# Mutating a minibinder against a phosphotyrosine protein phosphatase I domain

The target is a phosphotyrosine protein phosphatase I domain-containing protein from a Caldilineaceae bacterium.

Target sequence: MPSLLFVCTANRIRSPLAEYLFRSKLKQQADLDPADVWQIESAGTWAQPDRPPMASAMSVAAQYGMDISSHRSRSVDAVDLNRFDLILTMETSQRDALRSEFPSAADRIYTLAEAATGFAYDIDDPIGRSDAVFHRTLVQLDDLLDQGWERLNRAAVYFSSRGEEDV

Starting binder: QEEEERQELMRLAHKVFARMSPEELREYRRRYREYYRENEDLFEDEESEERTMFNFFREMIEEFLEENGGENEELKEEFKKLLQ

The two are predicted to dock like this:
């Protein structure tokens, strides 16, 4: 069963949006509850525990028909990264820091952009910015997941199968 | 204006994070959680919570660069410009 971890800074905007977008797309494709097939989670490199999504993130998600209000933030320090098949960061600095911190997982840590498109670049943090910036960030995430859907699915399945062989 | 300054502060913070060892990252994250807890009684809204976050990162950058300035002169200059 494939497992993905989305990572941003605070785990209150970009990574929960990506998490819920990915689940929504899986549900549309598979006619199954993603929780029964895939583990899709998120965390932050500089997250406080148990904070709700930012108000603007909840608002833009609602415009997309997603209710993310039950999401609670957590730090990458509170997550066992080794249990995830694919770890997708919003920024190259986050990818590089996590690879350094968790060398056993390093070959499974990529930016979302490079995993989706083959080219590494940052998805900017909208914190402290207008609602329009939050909306553009959600659209950017949505487009990346659509563009890279096949690549992301293949990568997650590949690493999931490799881990099963090691048991 | 303030929006631009916060965005630039976070860009600098991420450059600083890239210079930290895993042990330094874990220690600063622990201090960040403690700092948040010590200041949560000041949160009136999301803006005040965000301000607390930016204040911590500003202080952290200053501290790290003072302790590691010889290796990070370019970042020190960038930080000085941001404080103007």
């Amino acid at each position: 069963m494939p497992s993905l971890l989305f990572v941003c800074t605070a785990n209150r905007i970009r990574s929960p949006l990506a998490e819920y977008l990915f689940r929504s797309k899986l549900k549309q494709q598979a006619d199954l509850d993603p929780a029964d097939v895939w583990q899709i989670e998120s965390a932050g490199t500089w997250a406080q525990p148990d904070r709700p999504p930012m108000a603007s993130a909840m608002s833009v998600a609602a415009q997309y028909g997603m209710d993310i209000s039950s999401h609670r933030s957590r730090s990458v320090d509170a997550v066992d990264l080794n249990r995830f098949d694919l770890i997708l960061t919003m920024e190259t600095s986050q990818r590089d820091a996590l690879r350094s911190e968790f060398p056993s997982a390093a070959d499974r840590i990529y930016t979302l952009a490079e995993a989706a498109t083959g080219f590494a670049y940052d998805i900017d943090d909208p914190i402290g910015r207008s609602d329009a910036v939050f909306h553009r960030t959600l659209v950017q995430l949505d487009d990346l997941l659509d563009q890279g859907w096949e690549r992301l699915n293949r990568a997650a399945v590949y690493f999931s199968s490799r881990g099963e062989e090691d048991v | 204006q303030e929006e631009e300054e916060r965005q630039e502060l976070m860009r600098l913070a991420h450059k600083v994070f890239a210079r930290m060892s895993p042990e330094e990252l874990r220690e600063y994250r622990r201090r960040y959680r403690e700092y948040y807890r010590e200041n949560e009684d000041l949160f009136e809204d999301e803006e005040s919570e965000e301000r607390t976050m930016f204040n911590f990162f500003r202080e952290m950058i200053e501290e790290f660069l003072e302790e590691n300035g010889g290796e990070n002169e370019e970042l020190k200059e960038e930080f000085k410009k941001l404080l103007q």

All structures and binding effects here are computed rather than measured.

## E3F, R33H and E50Q

The binder's E3 and R33 form salt bridges with the target's R129 and D77, and E50 rests against its M54 and I127. This mutant is predicted to bind less tightly than the starting design, which remains the current lead. F3 lies along target residues I127 to R129, H33 hydrogen-bonds to Q48, and Q50 keeps only I127. These contacts may not repay the two lost salt bridges.

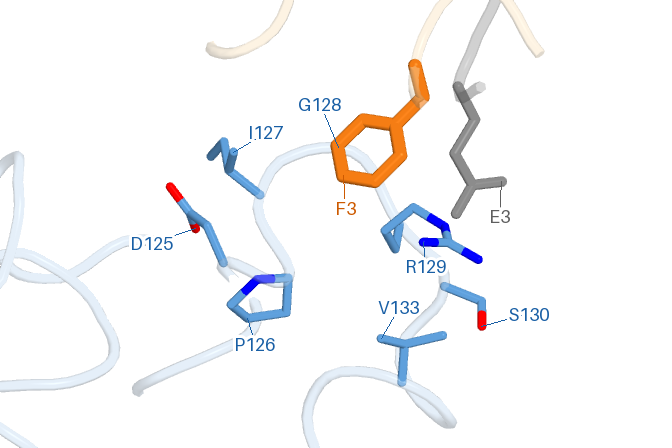
E3F near target residues D125 to S130, with the old side chain gray, the new one orange and the target blue. Only one of the repeated predictions is pictured each time, with dashes for its possible hydrogen bonds; the description keeps to bonds found in a majority of the models.

## Y28I, R29D and Y36T

Y28 and R29 lean on the target's W46, and R29 also bonds to its T45 backbone, D77 and E101. Y36 touches the target's Q48 and R51. The predicted effect is strongly unfavorable. No reliable pose emerges, plausibly because D29 puts a negative charge where arginine paired with two acids.

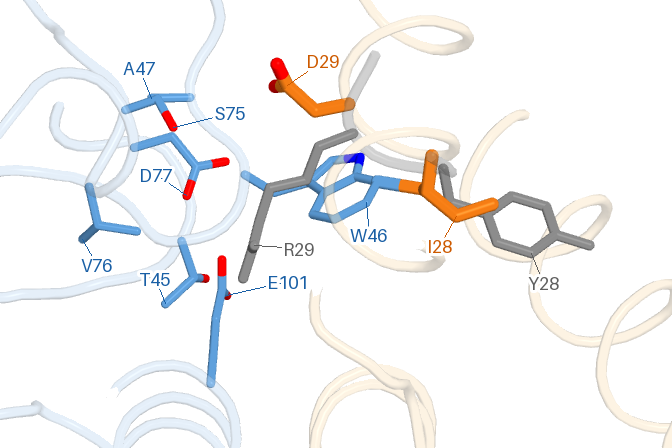
R29D and Y28I with the target's T45, W46, D77 and E101.

## P22L, Y28M and F56L

P22 touches the target's E101, Y28 meets its W46, and F56 only grazes that tryptophan. For predicted binding, the combination is highly detrimental. L22 and M28 keep the same partners and L56 has no stable contact, so the contacts do not explain a drop this large.

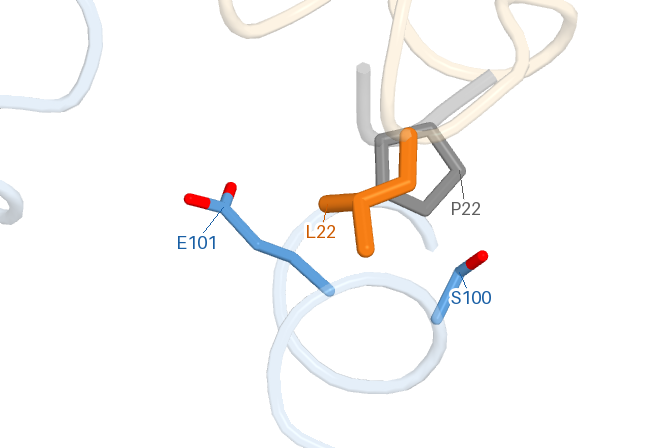
P22L beside the target's S100 and E101.

## P22R, R29Y and E46F

P22 and R29 share the target's E101, while the binder's loop residue E46 contacts the target's M54 and A55. In brief, the prediction is much worse. The mutant has no dependable pose. Tyrosine cannot replace R29's salt bridges, a likely cost, though the other mutations may contribute.

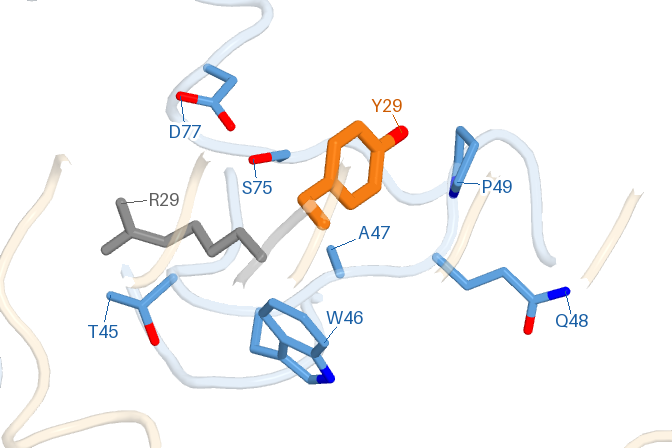
R29Y with the target's T45, W46 and D77.

## R29D, E49D and F54L

R29 bridges the target's D77 and E101, E49 pairs with its R12 and R51, and F54 brushes its I127. The result is a far looser predicted binder than the current lead, again without a trustworthy pose. Every mutant lacking R29 behaves this way, which suggests that its charge and reach matter.

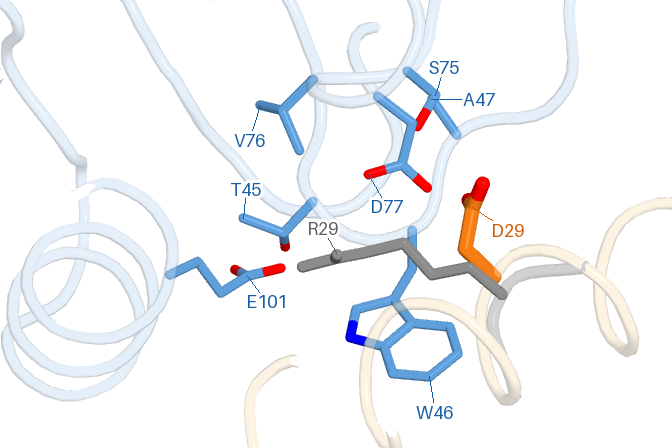
R29D, laid onto the earlier pose, with the target's W46, D77 and E101.

## L25N, Y28F and R33M

L25 sits against the target's E101, Y28 against W46, and R33 pairs with D77. Binding is expected to be looser than the current lead's. N25 and F28 keep their partners, while M33 trades the salt bridge for contact with the target's Q48. That trade, or the missing tyrosine hydroxyl, could be responsible.

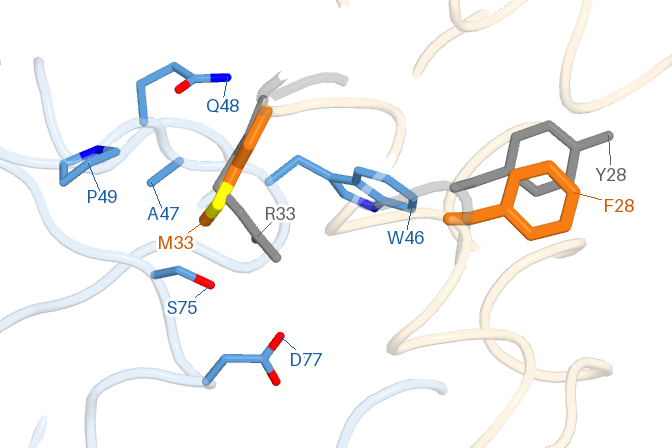
R33M and Y28F near the target's W46, Q48 and D77.

## F17Y, L25N and E50I

F17 touches the target's W46, L25 its E101, and E50 its M54 and I127. This mutant is predicted to bind more tightly and becomes the current lead. Y17 keeps W46, adds the target's T45, A97 and E101, and hydrogen-bonds to that glutamate. N25 retains E101, I50 retains I127, and the binder's H14 now bonds to the target's T45. The tyrosine is an attractive explanation, since it adds a polar anchor while preserving the ring, but it is not tested alone.

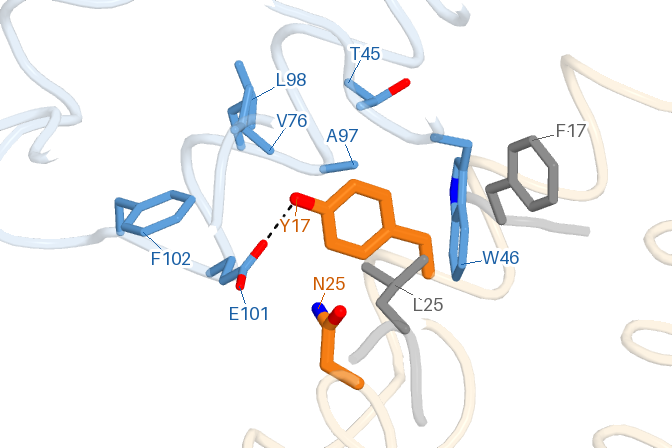
F17Y and L25N with the target's T45, W46, A97 and E101.

## N25L, E49R and I50T

In the current lead, N25 contacts the target's E101, E49 pairs with R12, and I50 touches I127. The predicted effect is favorable, and all three mutations carry forward alongside Y17. The restored L25 reaches both W46 and E101, R49 lies against the target's M54, and T50 makes only glancing contact. The binder's H14 also gains W46, and its E40 pairs with the target's R51. Fuller burial of the tryptophan may explain the gain. R33's salt bridge disappears here, so it seems dispensable.

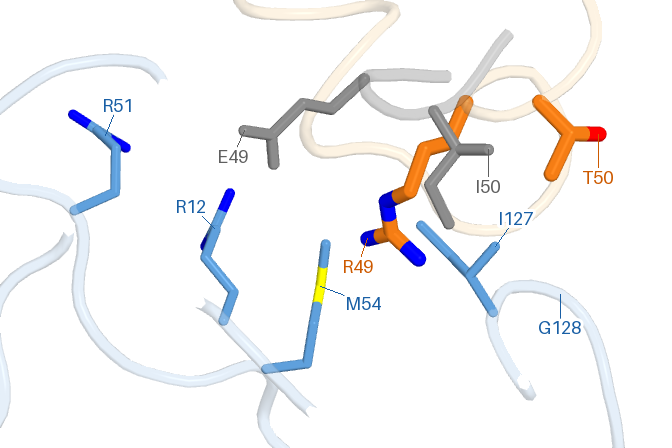
E49R and I50T near the target's R12, R51, M54 and I127.

## Y17V, L25R and R33Q

Y17 and L25 both contact the target's W46 and E101, while R33 skims its Q48 and P49. These mutations are very detrimental to predicted binding. The pose shifts: V17 keeps only W46, R25 leaves W46 and bonds to the target's S100 and E101, and Q33 bonds to its A47 backbone. The new polar contacts apparently cannot replace the ring and leucine around the tryptophan.

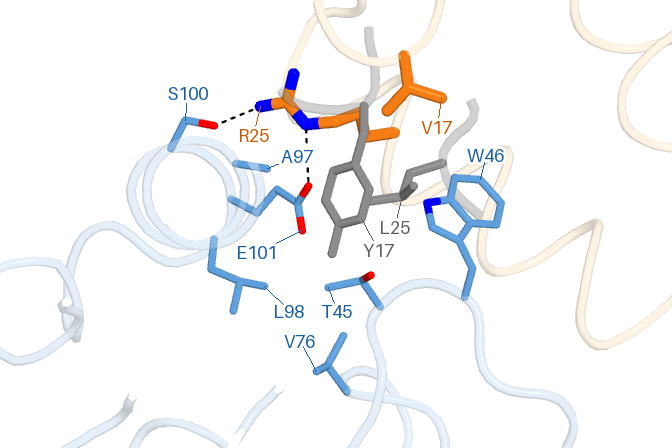
Y17V and L25R with the target's W46, A97, S100 and E101.

## H14K, L25R and R33Q

H14 hydrogen-bonds to the target's T45 and nestles against W46, S93 and Q94. L25 covers W46 and E101, and R33 is peripheral. The predicted verdict is much worse. K14 forms a salt bridge with the target's E91, R25 again leaves W46, and Q33 bonds to the A47 backbone. The binder moves and Y17 loses its hydrogen bond to E101, so the new charge pairs may come at the expense of the central fit.

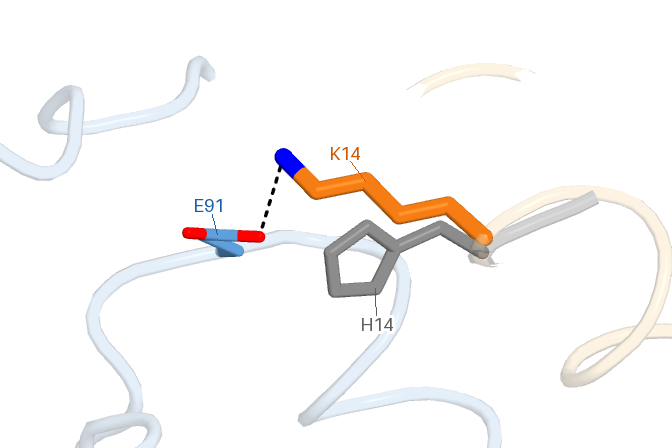
H14K and the target's E91, with the old binder laid onto the new pose.

## E3L, R11W and E40L

E3 touches the target's R129, R11 grazes S93, and E40 pairs with R51. The resulting binder is predicted to be far looser than the current lead. With no credible pose the cause is uncertain, but leucine cannot pair with arginine, and tryptophan may be too bulky beside the target's S93.

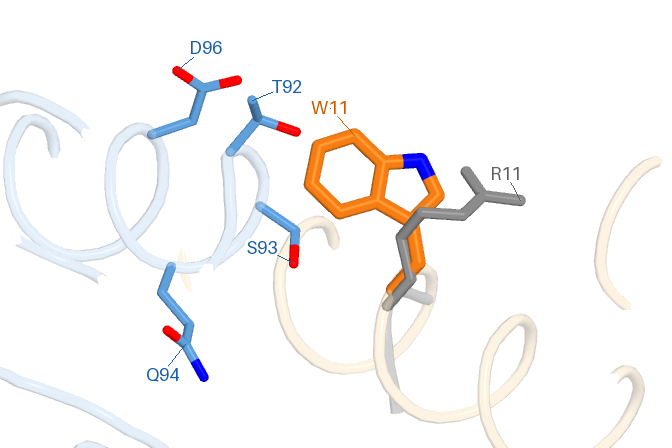
R11W, laid onto the earlier pose, near the target's T92, S93, Q94 and D96.

## H14K, T50I and F56Y

H14 holds the target's T45, T50 brushes its I127 and G128, and F56 has no lasting contact. Expected binding is much looser. I50 meets the target's M54 and I127 and Y56 grazes W46, but K14 again pairs with E91 and Y17 loses its E101 bond as the pose moves. Because I50 appeared in an earlier lead, lysine is the stronger suspect.

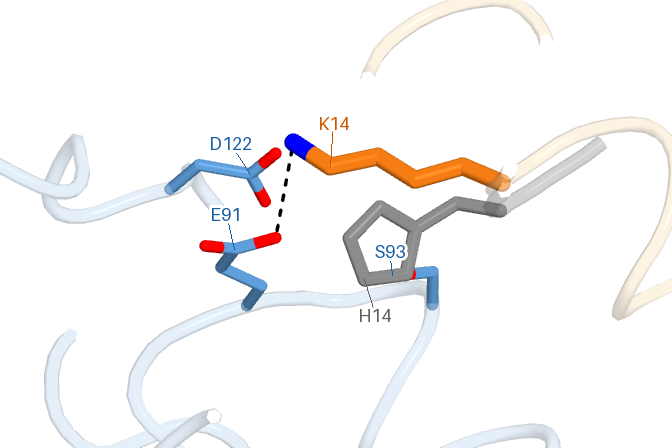
H14K near the target's E91, S93 and D122, with the old binder laid onto the new pose.

## H14K, T50I and K80E

H14 sits against the target's T45 and W46, T50 is at the edge near I127, and K80 makes no stable contact. This mutant is predicted to bind far less tightly. E80 likewise stays off the target, and I50 touches I127. With K14 paired to E91, the binder shifts and Y17 loses even W46, again implicating the lysine.

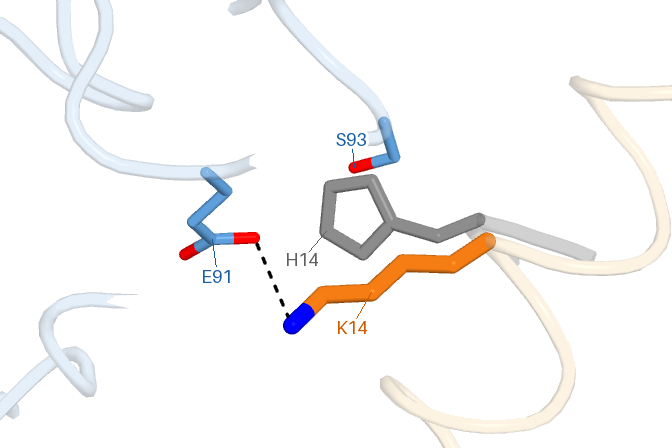
H14K near the target's E91 and S93, with the old binder laid onto the new pose.

## H14K, L25R and R31Q

H14 and L25 both touch the target's W46, whereas R31 has no consistent partner. The predicted effect is unfavorable. Q31 gains no contact, while K14 and R25 pair with the target's E91 and E101 in a shifted pose. Both leave the tryptophan, which probably outweighs their salt bridges.

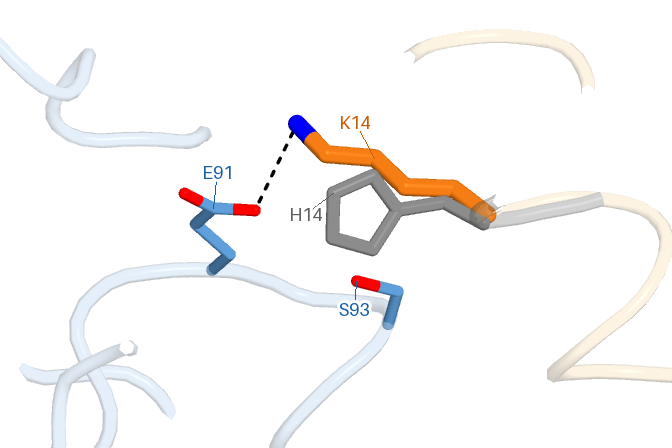
H14K with the target's E91 and S93, the old binder laid onto the new pose.

## H14K, L25R and R49D

H14 bonds to the target's T45, L25 contacts W46 and E101, and R49 lies on M54. For predicted binding, this set is detrimental. K14 and R25 take the same acidic partners, and D49 pairs with the target's R12 and R51. Yet the pose shifts and Y17 loses T45 and E101, suggesting that extra salt bridges do not repair the central fit.

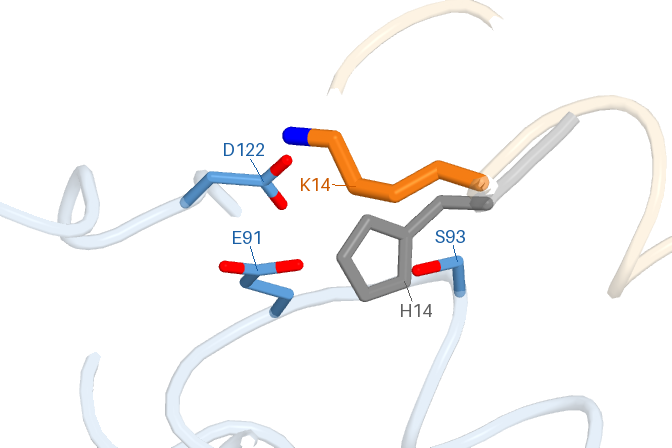
H14K beside the target's E91, S93 and D122, with the old binder laid onto the new pose.

## H14Q, E44Y and R49F

H14 contacts the target's T45, W46, S93 and Q94, E44 pairs with its R12 and R51, and R49 touches M54. In a word, the prediction is worse. Q14 bonds to the target's T9 and T45 but gives up W46, and F49 lies against R12, Q48 and M54. Y44 finds no stable partner, and the binder's E40 also loses R51. Losing the histidine ring or these salt bridges could account for the decline.

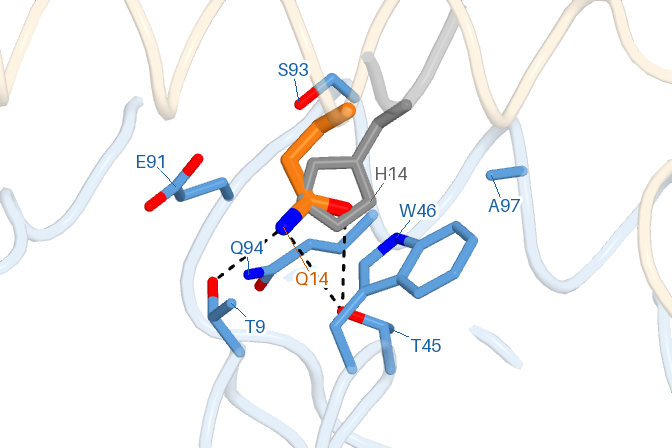
H14Q among the target's T9, T45, W46, S93 and Q94.

## The final design

The best design is the lead made by N25L, E49R and I50T. It differs from the start by F17Y, E49R and E50T, has a confidently modelled interface, and is predicted to bind far better.

Final binder: QEEEERQELMRLAHKVYARMSPEELREYRRRYREYYRENEDLFEDEESRTRTMFNFFREMIEEFLEENGGENEELKEEFKKLLQ

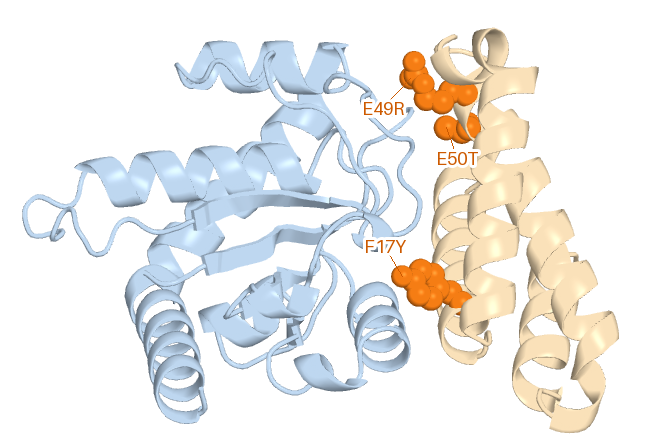
The final complex, with the target pale blue, the binder pale orange and the side chains that differ from the start as orange spheres.

## What this target wants

The predictions favor enclosing the target's W46 with rings and nonpolar surfaces, supplied by the binder's H14, Y17, L25, Y28, Y32, F57 and M60. Polar anchors surround this patch: histidine at 14 bonds to the target's T45, tyrosine at 17 bonds to E101, and arginine at 29 reaches the T45 backbone and the acidic D77 and E101. Farther out, glutamates at 40 and 44 complement the target's R51 and R12, while positions 49 and 50 do not appear to need acids.

The predictions disfavor replacing R29, shrinking Y17, and placing lysine at 14 or arginine at 25, where new salt bridges accompany a shifted pose and lost contact with W46. Because the mutations always come in groups, each of these single-position preferences remains an inference.